# An antibody Fv against the transcriptional regulator TrmB

The target was the sugar-specific transcriptional regulator TrmB from Halobacteria, possibly a single domain of it: MSLSTTQPTATATDAARDVPATLQSPRTKLVYLYLAQGEASVDALQADLDISKITLYPILQTLAGHGLVERADGETFRCC

The starting Fv, numbered sequentially along each chain, was: VH: QVKLVQSGAEVKKPGASVKVSCKASGYDITLHQTAWVRQAPGQGLEWIGEIDLLLDYRNYAQKFQGRATMTADTSTSTVYMELSSLRSEDTAVYYCARFNNEYPYFDVWGQGTTVTVSS VL: DIQMTQSPSSLSASVGDRVTITCQASQDISDDLNWYQQKPGKAPKLLIYYADNLESGVPSRFSGSGSGTDYTFTISSLQPEDIATYYCQQDSGSTLTFGGGTKVEIK

Predicted complex (target, then binder):
């Protein structure tokens, strides 16, 4: 018999919380999960996650290079 | 086999500009940030700035804002740093360096380019 | 900018000695600190990243520790090939800054 009904129904944001196995650093995973819940600016990422811009831009480049995020508008990023 | 090869030594007069090249091989320069660091004779390391080609982002140390300009030519896998309004205090070895993908540390360095500013 | 105060500026030690170098940041940098080795006439080489992580291929006699504003780099048993200048570098601020360096020599 199927057990496919054994879930709390995930919201779209819950379903997007899976972290790709290719990501290495905890901060890269954290930024990805934050963006999975909605787009955010670099300033918002810095303020909410307490990550400096000097660290954030390499993280965003890594995520963008894996096709996981994209620049939306100005300095705003979102999950692909 | 990741490698950064820089242009040769330069001698400049005060007030001139210098443009140093950094040719990458063994990786795609659009997938790593490139930084520039200098070292005056007998002195420590000083960060100038960084360029991210994928995200079209440049960040300069406050001291170099307005004087340093970083550009690239992806068809030749080459990053450039130009420093204008040169002074004798700009005499240094200039390094390019590649950032690690997920941490901002310099995992590959060029051999350095000596820039001498003298009258 | 975050200022990095590195101590000592130089030291001289014997082969087999334990060597300790410190860096103090002007504010909490939350382990955003790297250590580099630079031999004369050469570009720097990364040894330790994120305060205490050893880069691949770096001998285990090198280690890092610390938190907040105070960080320590240790060579557990100094070897002749460890003659170099060592630098800390923070990546917590809006810009990167290096410590002033520590020149290590063999007696």
């Amino acid at each position: 018999m199927s057990l496919s009904t054994t879930q709390p129904t995930a919201t779209a944001t819950d379903a997007a919380r899976d972290v790709p196995a290719t990501l290495q650093s905890p901060r890269t995973k954290l930024v990805y999960l934050y963006l999975a819940q909605g787009e955010a600016s670099v300033d918002a990422l810095q303020a909410d996650l307490d990550i400096s811009k000097i660290t954030l831009y390499p993280i965003l480049q890594t995520l963008a290079g894996h096709g996981l995020v994209e620049r939306a508008d100005g300095e705003t990023f979102r999950c692909c | 086999q990741v490698k950064l090869v820089q242009s040769g030594a330069e001698v400049k007069k005060p007030g001139a500009s210098v443009k140093v090249s950094c040719k990458a091989s063994g990786y795609d320069i659009t997938l790593h940030q490139t930084a520039w660091v200098r070292q005056a004779p007998g002195q420590g390391l000083e960060w100038i700035g960084e360029i991210d080609l994928l995200l079209d982002y440049r960040n300069y140390a406050q001291k170099f804002q307005g004087r340093a300009t970083m550009t690239a030519d992806t068809s030749t896998s080459t990053v450039y740093m130009e420093l204008s309004s040169l002074r004798s205090e700009d005499t240094a070895v200039y390094y390019c360096a590649r950032f690690n993908n997920e941490y901002p540390y310099f995992d590959v360095w060029g051999q350095g380019t000596t820039v001498t500013v003298s009258s | 900018d975050i200022q990095m105060t590195q101590s000592p500026s130089s030291l001289s030690a014997s082969v087999g000695d334990r060597v300790t170098i410190t860096c103090q940041a002007s504010q909490d940098i939350s382990d955003d600190l790297n250590w580099y080795q630079q031999k004369p006439g050469k570009a720097p080489k990364l040894l330790i990243y994120y305060a205490d992580n050893l880069e691949s291929g770096v001998p285990s006699r090198f280690s890092g520790s610390g938190s907040g504003t105070d960080y320590t780099f240790t060579i557990s048993s100094l070897q002749p090939e460890d003659i170099a200048t060592y630098y800390c570098q923070q990546d917590s601020g809006s810009t990167l800054t290096f410590g002033g360096g520590t020149k290590v020599e063999i007696k």

All structures and effects on binding described here were inferred by computation, and none was observed in an experiment.

## Heavy CDR3 and light CDR1

The first trial put lysine in place of heavy Pro104, and predicted binding suffered relative to the starting design, which served as the reference. The proline had rested against target Thr55, whereas the lysine variant could not be placed on the target with confidence. A long, charged side chain probably fitted poorly where a compact ring had sat, and the loop may also have missed proline's rigidity.

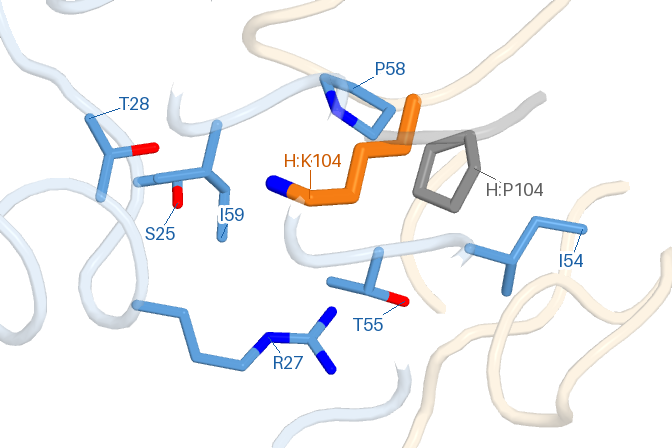
Lysine (orange) in place of heavy Pro104 (gray), with target residues in blue, including Ile54, Thr55 and Pro58. The close-ups each come from a single predicted structure, whose polar contacts are dashed; the text follows the consensus of the predictions, so the two can differ.

With glycine in place of light Ser30, the modelled grip was no tighter or looser than before. Neither residue made a lasting contact with the target, so removing this CDR1 side chain presumably took little from the interface. The serine stayed.

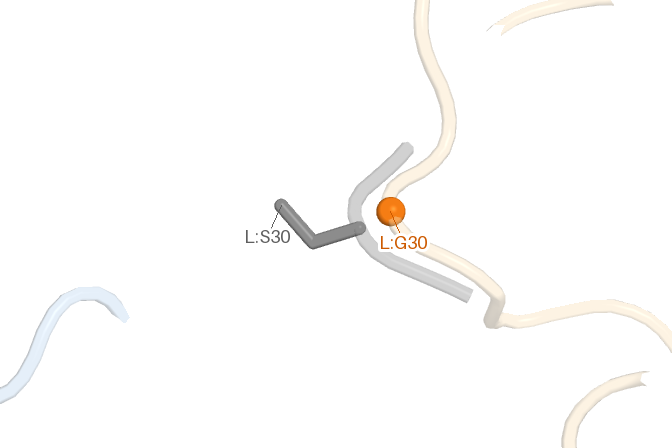
Glycine in place of light Ser30, with no target residue near enough to be drawn.

## The heavy chain along the target's Tyr57–Gln61 helix

The model suggested that glycine in place of heavy Gln33 hindered recognition of the target. This CDR1 glutamine had lain against target Pro58 and hydrogen-bonded through its backbone to target Gln61. With glycine, no reliable binding mode emerged, and the mutation was dropped. The likely cost was the lost cover over Pro58, perhaps compounded by a floppier backbone.

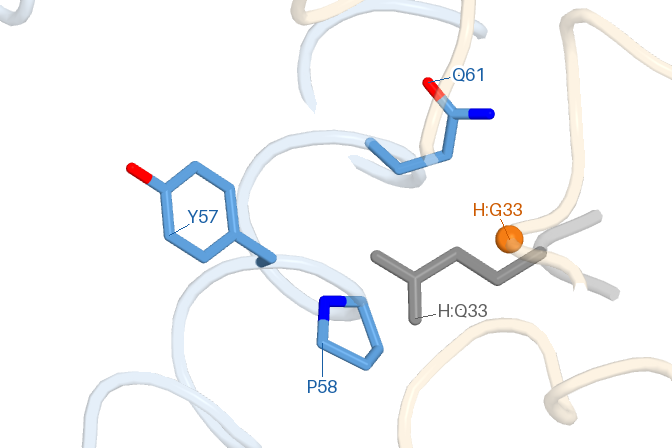
Glycine in place of heavy Gln33, beside target Tyr57, Pro58 and Gln61.

When tryptophan was tried in place of heavy Tyr57, predicted binding was essentially unaffected. This CDR2 tyrosine had packed against the target's own Tyr57, and the tryptophan did the same. Either aromatic ring seemed to serve, and since the larger one offered no clear advantage, the reference kept its tyrosine.

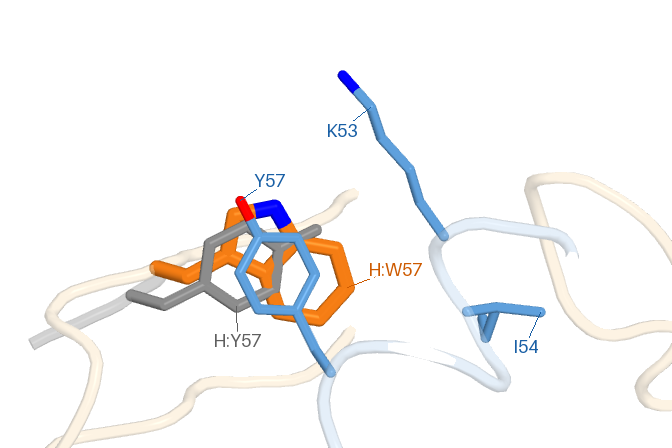
Tryptophan in place of heavy Tyr57, with target Lys53, Ile54 and Tyr57.

Lysine in place of the same heavy Tyr57 gave a looser predicted grip than the reference. The contact between aromatic rings was gone, and the position of the Fv on the target became uncertain. Taken with the tryptophan result, this implied that target Tyr57 was better matched by a broad, flat surface than by a flexible, charged chain.

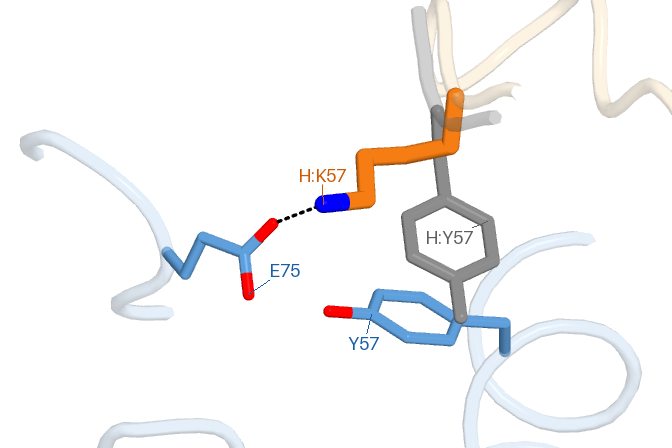
Lysine in place of heavy Tyr57, with target Tyr57 and Glu75.

## Heavy CDR3 at the target's Thr22–Ser25 loop

According to the model, leucine in place of heavy Tyr103 weakened recognition. The tyrosine had leaned on target Ser25, and the leucine variant yielded no dependable complex. A shorter, branched side chain may have failed to cover this polar stretch as the ring had, although so modest a contact did not fully explain the loss. Tyrosine was retained.

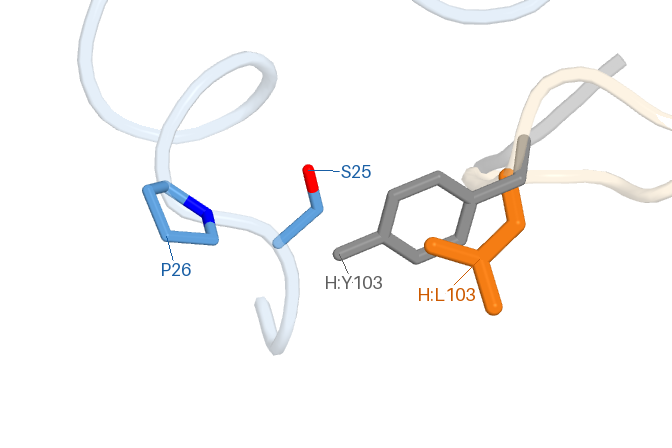
Leucine in place of heavy Tyr103, next to target Ser25 and Pro26.

With lysine in place of heavy Glu102, predicted binding suffered badly. The glutamate had hydrogen-bonded to the backbone of target Gln24 and Ser25 while fitting against Ser25, Thr28 and Thr62. The lysine variant had no well-defined position on the target and was discarded. An amine cannot accept hydrogen bonds as a carboxylate does, and a positive charge may have been especially unwelcome near the start of the helix carrying target Arg27.

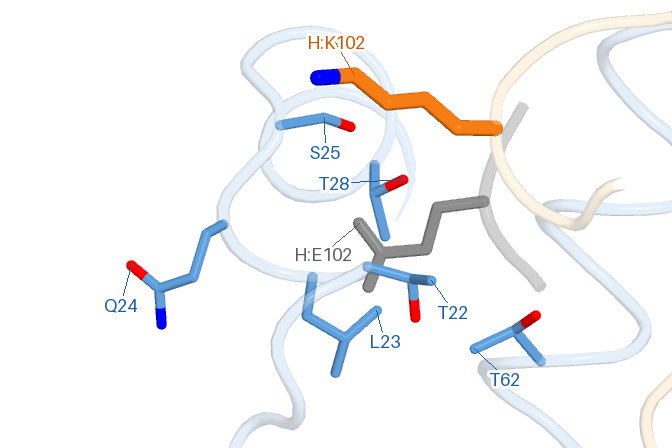
Lysine in place of heavy Glu102, among target Gln24, Ser25, Thr28 and Thr62.

## Light CDR3 and the heavy loops around target Ile54–Gln61

The variant with threonine in place of light Asp91 had a tighter modelled grip than before and became the reference. The aspartate's backbone had hydrogen-bonded to target Ser52 and Thr55, and the threonine kept only the bond to Ser52 in this model. The contacts therefore did not account for the gain. One possibility was that a neutral, partly nonpolar side chain was easier to bury beside target Ile54 than a carboxylate.

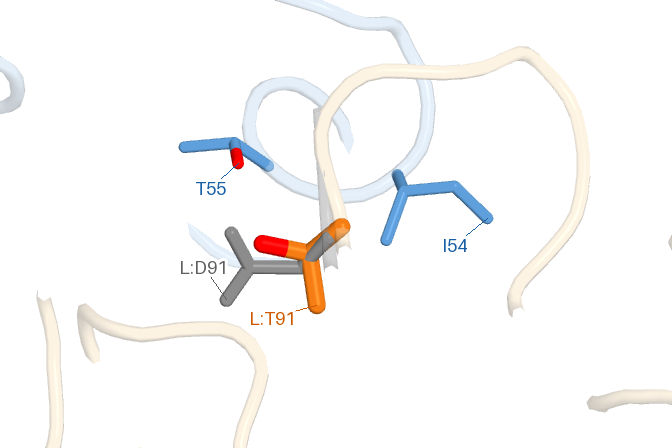
Threonine in place of light Asp91, near target Ile54 and Thr55.

The calculations indicated that serine in place of heavy Asp52 enhanced recognition further, and this mutation was carried forward too. The aspartate had both packed against target Gln61 and hydrogen-bonded to it, while the serine made just the hydrogen bond. Elsewhere, heavy Phe99 came to rest on target Pro58, and heavy Gln33 gave up its backbone bond to Gln61. A smaller, uncharged partner for Gln61 may have let the heavy chain settle more comfortably on the helix.

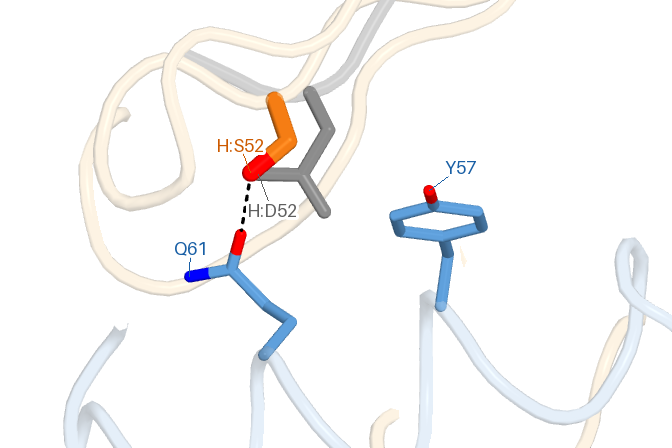
Serine in place of heavy Asp52, with target Tyr57 and Gln61.

On moving to serine in place of light Thr91, predicted binding declined, so the threonine stayed. In the current reference, that threonine packed against target Ile54 as well as bonding through its backbone to target Ser52. Serine preserved the bond but lost the packing, and heavy Pro104 lost touch with Ile54 too. The two residues differ by only a methyl group, which pointed to nonpolar contact with Ile54 as the advantage threonine held over both serine and aspartate.

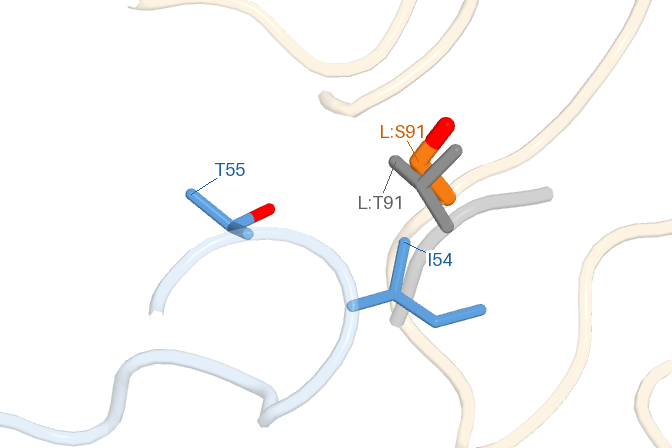
Serine in place of light Thr91, near target Ile54 and Thr55.

Methionine in place of heavy Gln33 tightened the computed grip, and this variant took over as the reference. By then the glutamine lay against target Tyr57 and Pro58. Methionine held both contacts and extended its packing to target Gln61. Its flexible, nonpolar side chain probably suited the tyrosine and proline rings better than an amide did, which agreed with the poor showing of glycine, a residue with nothing to lay over them.

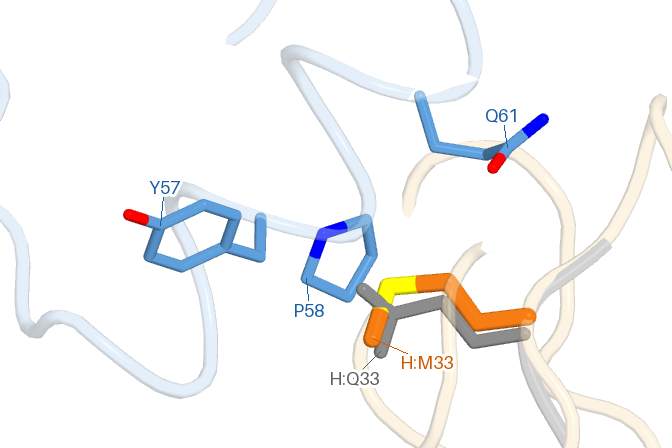
Methionine in place of heavy Gln33, beside target Tyr57, Pro58 and Gln61.

## The light chain at the rim

The model suggested that serine in place of light Thr95 had no real effect on recognition, and the mutation was not kept. Both residues only grazed target Ile54. In contrast to light position 91, the methyl group here seemed too peripheral to matter.

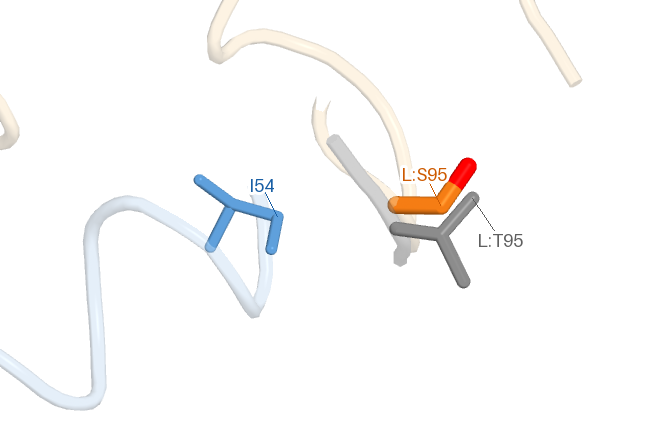
Serine in place of light Thr95, with target Ile54.

For arginine in place of light Ser92, predicted binding was about the same, leaving the reference unchanged. The serine had merely brushed target Ser52, whereas the arginine formed a salt bridge with target Asp50. Meanwhile, heavy Glu102 lost its packing against target Thr62. That loss may have offset the new interaction, or the ion pair may have been worth little in competition with water.

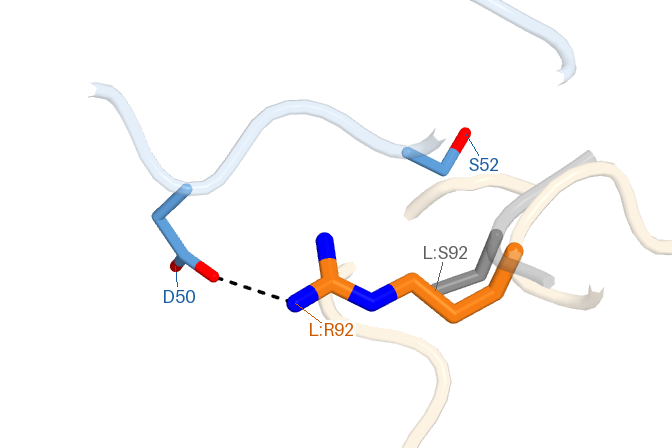
Arginine in place of light Ser92, with target Asp50 and Ser52.

The variant with leucine in place of light Tyr50 was expected to grip about as firmly as the reference, and it was set aside. This CDR2 tyrosine had packed against target Arg27, which leucine scarcely reached, and heavy Glu102 also lost a hydrogen bond to target Thr28. Neither interaction appeared to be essential, perhaps because Arg27 had another partner in light Asp32.

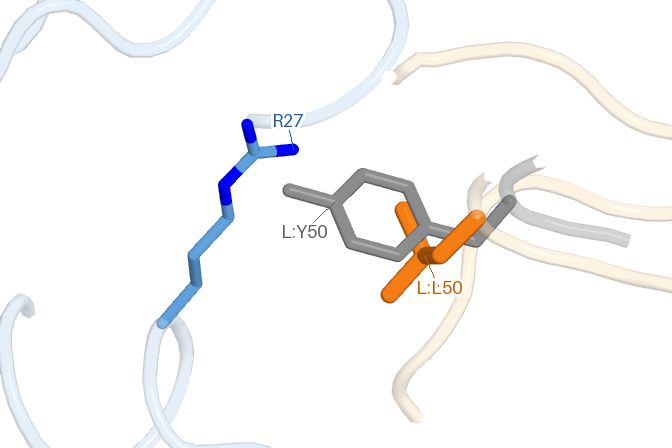
Leucine in place of light Tyr50, beside target Arg27.

## Heavy position 102 and the target's Thr22–Ser25 loop

In the model, tyrosine in place of heavy Glu102 neither helped nor hindered recognition appreciably, so glutamate remained. In this reference, the glutamate packed along target Leu23, Gln24, Ser25, Thr28 and Thr62, with hydrogen bonds to Thr28 and to the backbone of Gln24 and Ser25. Tyrosine instead lay against target Thr22 and bonded through its own backbone to Ser25. The contacts left it unclear why so much could be given up at so little cost.

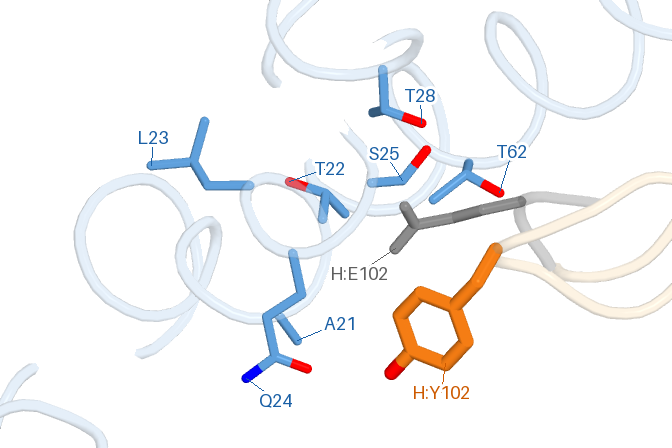
Tyrosine in place of heavy Glu102, along target residues Ala21 to Ser25 and near Thr28 and Thr62.

With asparagine in place of heavy Glu102, predicted binding was again little changed, and the reference stood. The shorter amide lacked the glutamate's reach to target Thr28 and Thr62, but it packed against and hydrogen-bonded to target Gln24 and made a backbone bond to Ser25. Since both neutral replacements were tolerated, a negative charge was apparently unnecessary. The earlier lysine, though tested in the starting design, had more likely suffered from bringing in a positive charge than from removing the carboxylate.

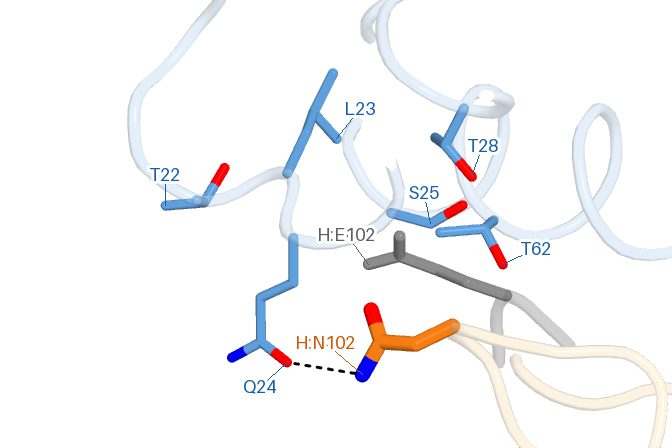
Asparagine in place of heavy Glu102, along target residues Thr22 to Ser25 and near Thr28 and Thr62.

## The assembled interface

The best design combined threonine in place of light Asp91, serine in place of heavy Asp52 and methionine in place of heavy Gln33. It was predicted to bind far better than the starting Fv, with a confidently modelled interface.

Its sequence was: VH: QVKLVQSGAEVKKPGASVKVSCKASGYDITLHMTAWVRQAPGQGLEWIGEISLLLDYRNYAQKFQGRATMTADTSTSTVYMELSSLRSEDTAVYYCARFNNEYPYFDVWGQGTTVTVSS VL: DIQMTQSPSSLSASVGDRVTITCQASQDISDDLNWYQQKPGKAPKLLIYYADNLESGVPSRFSGSGSGTDYTFTISSLQPEDIATYYCQQTSGSTLTFGGGTKVEIK

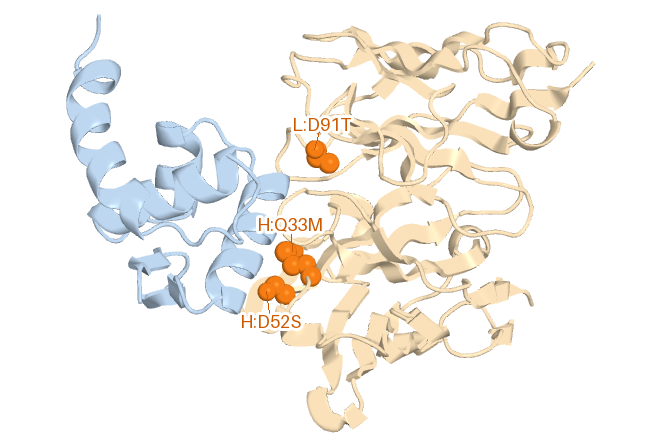
The whole final complex, with the target in pale blue, the Fv in pale orange and the side chains that differ from the start as orange spheres.

## What the target asked of a binder

The predictions favored close, uncharged packing along the target helix from Ile54 to Gly65. Target Ile54 was best served by threonine at light 91, alongside light Leu96 and the compact heavy Pro104. Target Tyr57 and Pro58 suited methionine at heavy 33, with an aromatic ring at heavy 57 facing the former and heavy Phe99 on the latter. For target Gln61, a small, neutral hydrogen-bonding residue was preferred at heavy 52. Heavy Leu54 and Leu55 also packed around Gln61, though neither was varied.

At the target's Thr22–Ser25 loop, the models favored keeping tyrosine at heavy 103 and accepted glutamate, asparagine or tyrosine at heavy 102. Light positions 30, 50, 92 and 95 tolerated the changes tried without any clear gain, even from a new salt bridge.

The predictions argued against lysine at heavy 57, 104 and especially 102, and against aspartate at heavy 52 and light 91. They also disfavored trimming the side chains that covered the target, whether to glycine at heavy 33, leucine at heavy 103 or serine at light 91.